The target is a thioesterase domain-containing protein from Alphaproteobacteria.

Target sequence: MRRGEVCLSAPLRPETSQQQGFGHAALAFGLGDSAAGYAALTVMPEGREVVTSEMKIHLLAPARGLRLIARGRVVKPGRRLVIVSADVFAEEDGAETHIALLTGTMVPV

Starting minibinder: DYEFTADDVPEAVEELRARVDPERDTLVRAVIRDLAAALEAYPDAKDGTVRIRRYRDGGHTIQSFEVYLDGGRLLMSVTIPLN

In silico complex, binder last:
């Protein structure tokens, strides 16, 4: 396991969520943003928090399955800015589908 | 390592928020705060168990957080390699 890679998992809501995955896209963004932010914190000086300056999501496939898994990591640990990415997968019975890619910038505060 | 069990989601959220300890490192505080907020989406769930652990695995130090509801159903997990 490499420093700066964070894994976050949460249930995918049942079929009562919004059709066409609008609610699922919001969940994927939230999990990916959190995973990337936690990854940024692992390379920050102790006592610093981070906020998201920007985060772009690329939706790659429909979210189908039981859970979402977000894997966040640091791409570039800068002094004023930390460049991050996250991959989000939908999981069912051990099978993962890559449903989103996030790239963004975290700012220490 | 830390673990607690609450009778319902409001109690679990209250306990988590009480554990946002300024003496904890910033990462642990951020995750605990976020878990408390996420639990608010499940107001009717019961038997909330939260586990927060730090351990060695394969030469890495791992910080983990797990939340279980309704008698053991895994709701959320966060795993963070610290080195």
């Amino acid at each position: 396991m490499r420093r700066g890679e964070v894994c976050l998992s949460a249930p995918l809501r049942p079929e009562t969520s919004q059709q066409q995955g609008f609610g699922h896209a919001a969940l994927a963004f939230g999990l990916g943003d959190s995973a990337a932010g936690y990854a940024a914190l692992t390379v920050m000086p102790e006592g610093r928090e981070v906020v998201t300056s920007e985060m772009k999501i690329h939706l790659l496939a429909p979210a189908r399955g039981l859970r979402l898994i977000a894997r966040g990591r640091v791409v570039k640990p800068g002094r004023r800015l930390v460049i991050v990415s996250a991959d989000v997968f939908a999981e069912e019975d051990g099978a993962e589908t890559h449903i989103a890619l996030l790239t963004g910038t975290m700012v220490p505060v | 390592d830390y673990e607690f069990t609450a009778d319902d989601v409001p109690e679990a959220v209250e306990e988590l928020r009480a554990r946002v300890d300024p003496e904890r490192d910033t990462l642990v505080r951020a995750v605990i705060r976020d878990l408390a907020a996420a639990l608010e989406a499940y107001p009717d769930a019961k038997d909330g168990t939260v586990r927060i652990r730090r351990y060695r695995d394969g030469g890495h130090t791992i910080q983990s957080f797990e939340v279980y509801l309704d008698g053991g159903r895994l709701l959320m997990s966060v795993t963070i390699p610290l080195n």

All structures and outcomes below are model predictions, untested by experiment.

## Trial 1

Thr26Lys + Met76His is predicted to diminish binding severely. Binder Thr26, in helix 2, hydrogen-bonds to the target's Glu46–Gly47 loop and rests against Glu49, while binder Met76, in strand 4, only grazes the target. The mutant cannot be placed reliably, so there are no new contacts to interpret, though disruption at that loop is plausible.

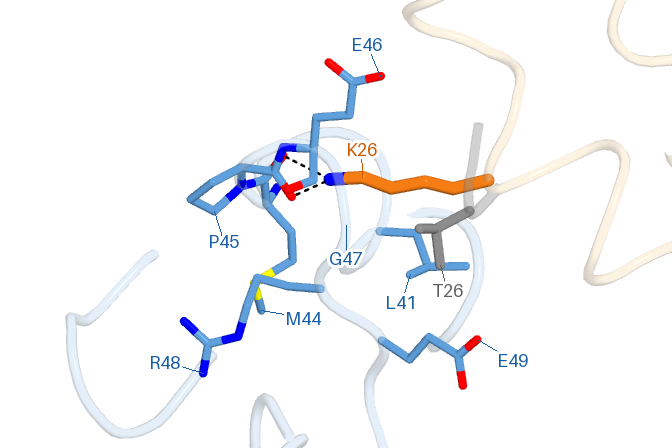
Thr26Lys near target Glu46, Gly47 and Glu49, with the old side chain gray, the new one orange and target residues blue. The close-ups each come from a single predicted structure, whose polar contacts are dashed; the text goes by what most predictions agree on, which may be fewer bonds.

## Trial 2

Asp57Glu + Ser64Thr leaves predicted binding essentially unchanged. Neither original residue, in binder strands 2 and 3, holds a steady target contact. Glu57 just reaches target Met1 and Thr64 remains uninvolved, as suits conservative, peripheral mutations. The starting design stays the incumbent.

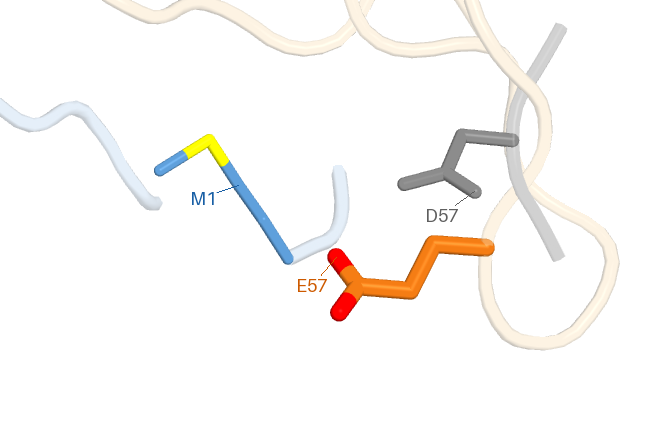
Asp57Glu beside target Met1.

## Trial 3

Thr26Phe + Arg33Asn, both in helix 2, is predicted to diminish binding sharply. Phe26 lies against target Gly47, Arg48 and Glu49 but makes none of threonine's hydrogen bonds, and Asn33 loses arginine's faint contact with target Glu49. Aromatic packing may be a poor substitute for hydrogen bonding at this polar loop.

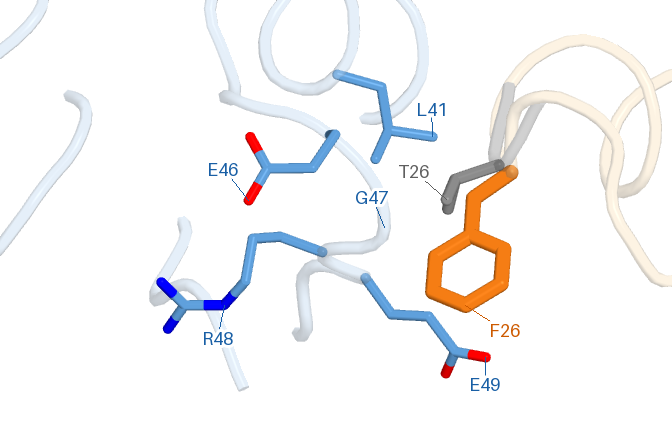
Thr26Phe with target Gly47, Arg48 and Glu49.

## Trial 4

With Val31Ile + Val78Ala, binding is predicted to diminish greatly. Both binder valines, from helix 2 and strand 4, lean on target Tyr38, and Val78 also meets target Leu8. No dependable arrangement emerges for the mutant. Alanine could leave a hydrophobic cavity, or isoleucine could crowd the tyrosine.

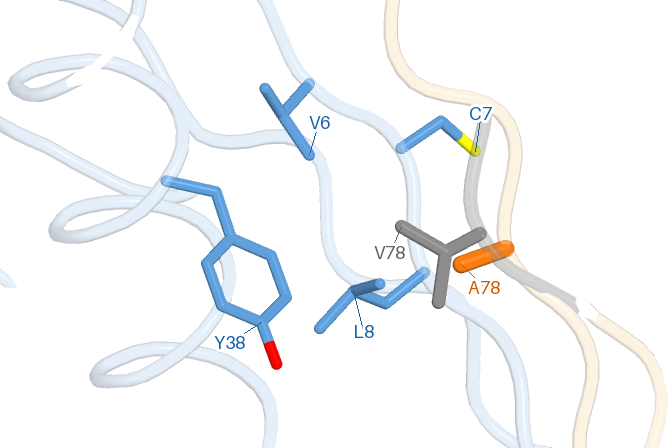
Val78Ala near target Leu8 and Tyr38.

## Trial 5

Ala30Ser + Asn83Asp is predicted to diminish binding. Like alanine, Ser30 in helix 2 only brushes target Tyr38 and Leu41, while the binder's terminal Asp83 gains a backbone hydrogen bond to target Arg3. The contacts do not explain the decline, although a hydroxyl may be unwelcome beside that largely nonpolar patch.

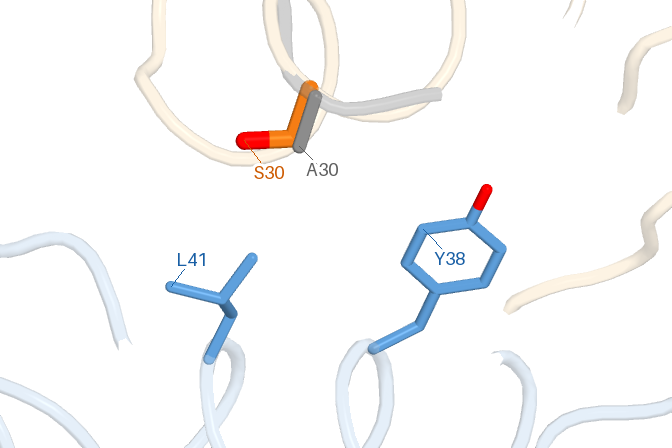
Ala30Ser beside target Tyr38 and Leu41.

## Trial 6

Val20Ala + Leu74Glu + Met76Ile is predicted to boost binding and becomes the incumbent. In strand 4, Leu74 touches target Arg67 and hydrogen-bonds to it through the backbone; Glu74 instead rests on target Pro11. Binder position 76 stays marginal, and loop position 20 stays off the interface. Binder Tyr42 also gains a hydrogen bond to the backbone of target Pro11. An acid may suit the nearby target Arg13 and Arg67, but no single mutation can take the credit.

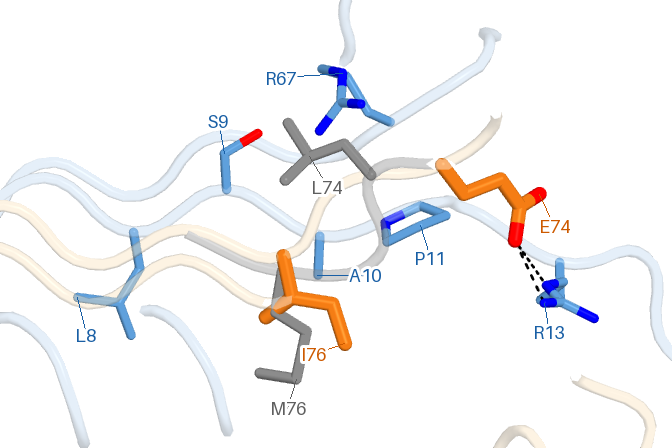
Met76Ile + Leu74Glu near target Ser9, Pro11, Arg13 and Arg67.

## Trial 7

Thr26Glu + Ser77Ile + Thr79Tyr is predicted to diminish binding steeply. Glu26 gives up the incumbent's hydrogen bond to the backbone of target Arg48 and brings a negative charge close to target Glu49, suggesting repulsion. In strand 4, Ile77 and Tyr79 preserve the backbone pairing with target Ser9 and Cys7, but Tyr79 loses threonine's contact with target Met1.

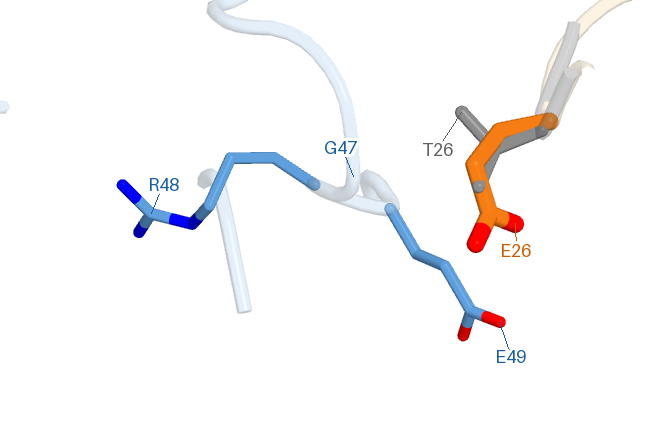
Thr26Glu with target Gly47, Arg48 and Glu49.

## Trial 8

The loop mutations Asp8Ser + Asp25Lys are predicted to boost binding, and both carry forward. Binder position 8 has no steady target contact before or after. Position 25 goes from no steady contact to lightly touching target Glu46, and neighboring binder Thr26 now hydrogen-bonds to target Glu46 and Gly47 instead of Arg48. Reversing a negative charge may help the binder settle against this acidic stretch.

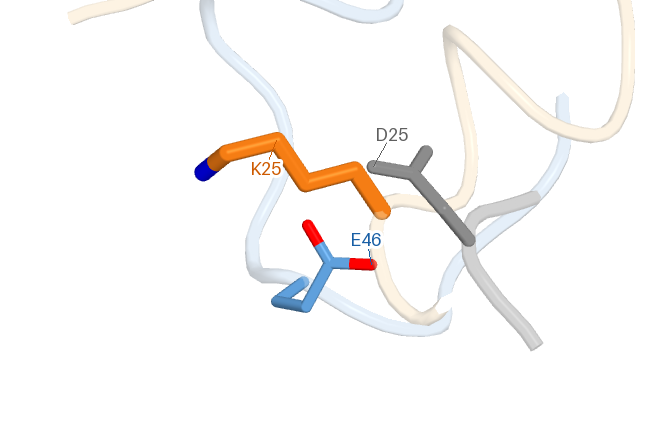
Asp25Lys beside target Glu46.

## Trial 9

For Thr26Gln + Ala30Val + Asp34Leu, the prediction is greatly diminished binding. These helix 2 mutations remove both the Thr26 hydroxyl, which engages the target loop, and the Asp34 carboxylate, which hydrogen-bonds to target Tyr38. They also enlarge Ala30 beside target Tyr38 and Leu41. The modelled complex is too uncertain to show which change matters.

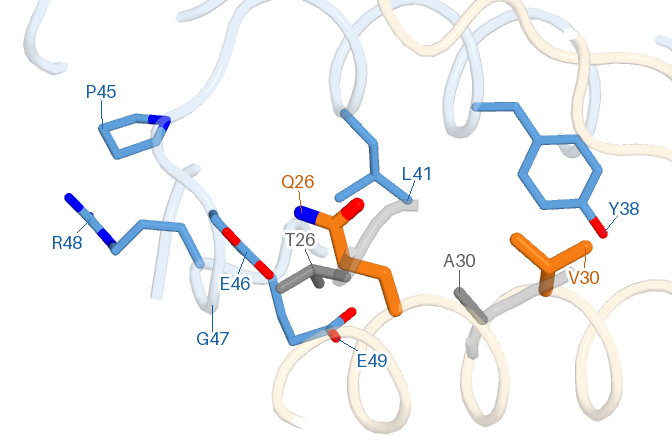
Thr26Gln + Ala30Val near target Tyr38, Leu41, Glu46 and Gly47.

## Trial 10

Asp34Gln + Thr79Ile is predicted to diminish binding markedly. Gln34 keeps the hydrogen bond to target Tyr38 and adds one to target Ser34, while Ile79 retains threonine's contacts with target Met1 and Cys7. These contacts do not account for the drop. Aspartate's charge may matter, as may indirect losses: binder Thr26 releases target Gly47, and binder Pro81 leaves target Thr42.

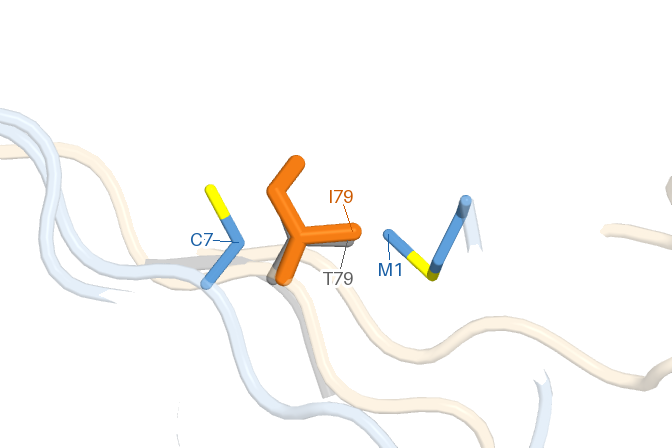
Thr79Ile with target Met1 and Cys7.

## Trial 11

Combining Lys25Asp + Asp34Gln + Ile76Val is predicted to diminish binding severely. The mutations restore an acid near target Glu46, neutralize the hydrogen-bond partner of target Tyr38, and trim a side chain that skims target Ser9 and Leu31. The mutant has no trustworthy placement, so charge repulsion and the loss of Asp34 remain only suspects.

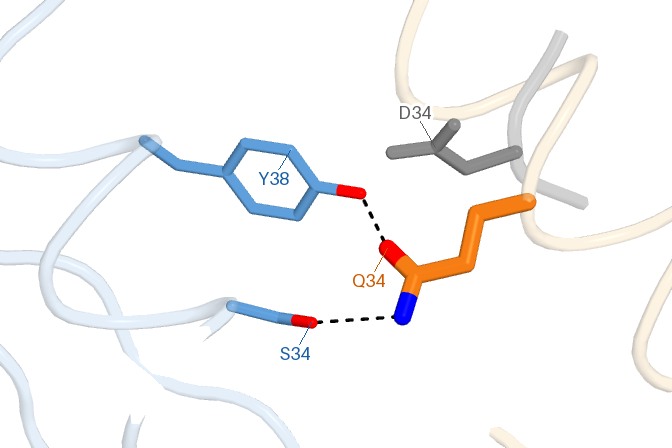
Asp34Gln near target Ser34 and Tyr38.

## Trial 12

Val13Ala + Ala30Val is predicted to boost binding, giving a new incumbent. Where Ala30 scarcely reaches target Tyr38 and Leu41, Val30 nestles against both, as well as target Glu49. Binder position 13, in helix 1, stays out of contact. Better filling at position 30 is the likelier explanation, although it is not isolated. Since trial 9 also contains Val30, that decline now points more toward its other mutations.

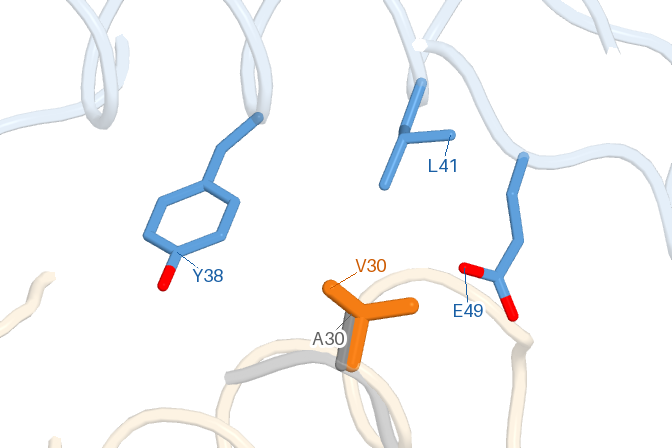
Ala30Val with target Tyr38, Leu41 and Glu49.

## Trial 13

Binding is predicted to diminish sharply with Asp34Phe + Asp57Asn. Phe34 trades the hydrogen bond to target Tyr38 for packing against target Leu8 and Tyr38, while binder Val78 loses its own contact with that tyrosine. The ring may be intruding on an already filled patch. Asn57 gives up only a glancing contact with target Met1.

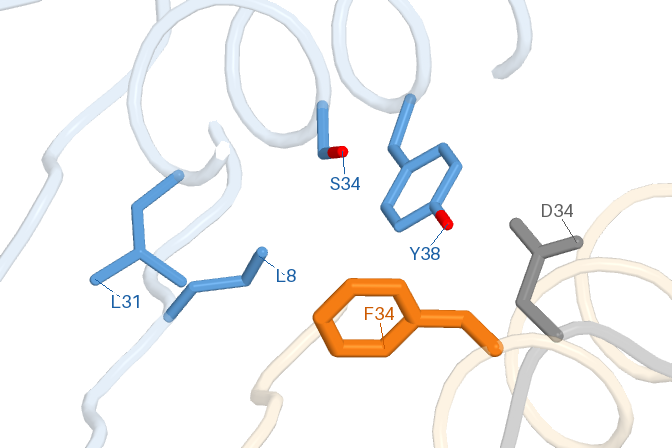
Asp34Phe among target Leu8, Leu31, Ser34 and Tyr38.

## Trial 14

Asp34Glu + Val78Ile is predicted to diminish binding. Glu34 still hydrogen-bonds to target Tyr38 and now leans on it too, and Ile78 keeps valine's contacts with target Leu8 and Tyr38. Binder Ser77, however, loses a hydrogen bond to target Ser9. Each mutation adds a carbon, perhaps enough together to nudge strand 4.

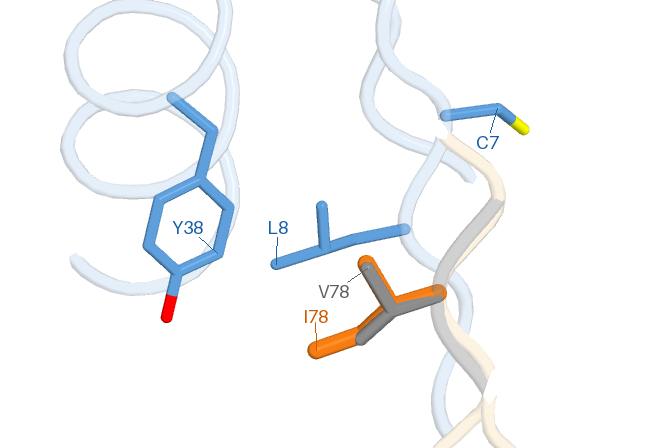
Val78Ile beside target Cys7, Leu8 and Tyr38.

## Trial 15

Predicted binding diminishes with Thr26Gln + Pro81Phe. Gln26 keeps the backbone hydrogen bond to target Glu46 but exchanges threonine's side-chain bonds to target Glu46 and Gly47 for one to Glu49. Near the end of strand 4, Phe81 pairs its backbone with target Gly4 and Glu5 but loses proline's packing against target Met1 and Thr42. The new bonds apparently do not repay the lost fit.

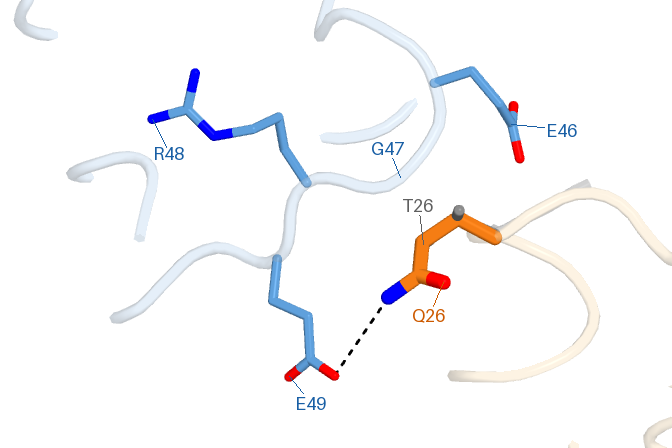
Thr26Gln with target Glu46, Gly47, Arg48 and Glu49.

## Trial 16

Ile32Thr + His60Arg + Glu74Pro is predicted to diminish binding. In strand 3, Arg60 retains histidine's contact with target Arg3 and adds hydrogen bonds to the backbone of target Met1 and Arg2. Pro74, however, forfeits the incumbent's salt bridge to target Arg67 and most of its contact with target Pro11. Proline may also distort the strand. Position 32, in helix 2, contacts the target in neither form, so any effect there probably acts through the binder's fold.

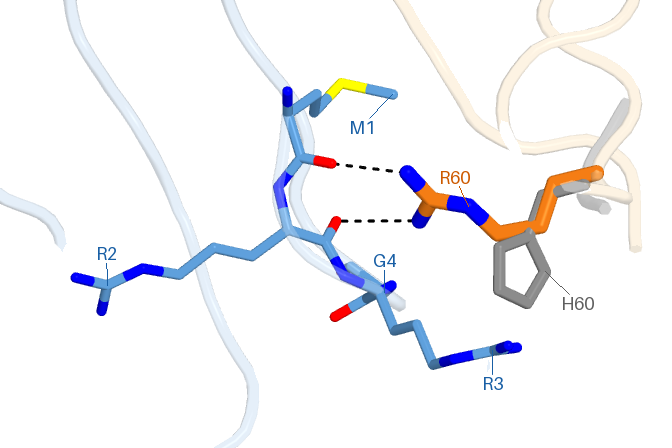
His60Arg near target Met1, Arg2 and Arg3.

## The resulting design

The best design is the incumbent from trial 12. It carries Asp8Ser + Val13Ala + Val20Ala + Asp25Lys + Ala30Val + Leu74Glu + Met76Ile, which together are predicted to boost binding greatly over the start, with a confidently modelled interface.

Final sequence: DYEFTADSVPEAAEELRARADPERKTLVRVVIRDLAAALEAYPDAKDGTVRIRRYRDGGHTIQSFEVYLDGGRELISVTIPLN

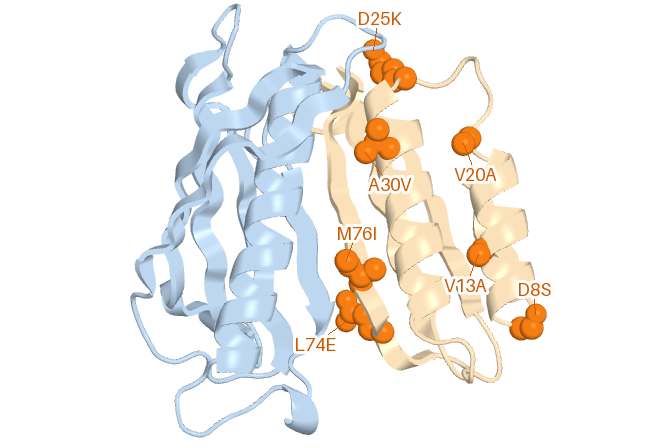
The final complex, with the target pale blue, the binder pale orange and side chains that differ from the start as orange spheres.

## What this target wants

The predictions favor a binder that pairs a strand with the target and lays a helix across target Tyr38 and Leu41. Binder Ser77 and Thr79 supply the backbone pairing with target Ser9 and Cys7. Aliphatic binder residues Leu27, Val30, Val31 and Val78 surround target Tyr38, while binder Ile80 and Pro81 cover the target's N-terminal segment. Size appears important, with valine preferred at both 30 and 78.

Around this core, the predictions favor compact hydrogen-bonding side chains: Thr26 for the target's Glu46–Gly47 loop and Asp34 for target Tyr38. They also favor complementary charges, with binder Lys25 near target Glu46, binder Arg33 against target Glu49, and binder Glu74 against target Arg67.

Every design replacing Thr26 or Asp34 has weaker predicted binding, even when it gains contacts, so larger side chains there are best avoided. Acids at binder positions 25 and 26, serine at 30 and proline at 74 also look unfavorable. Because mutations always come in groups here, each of these preferences remains an inference.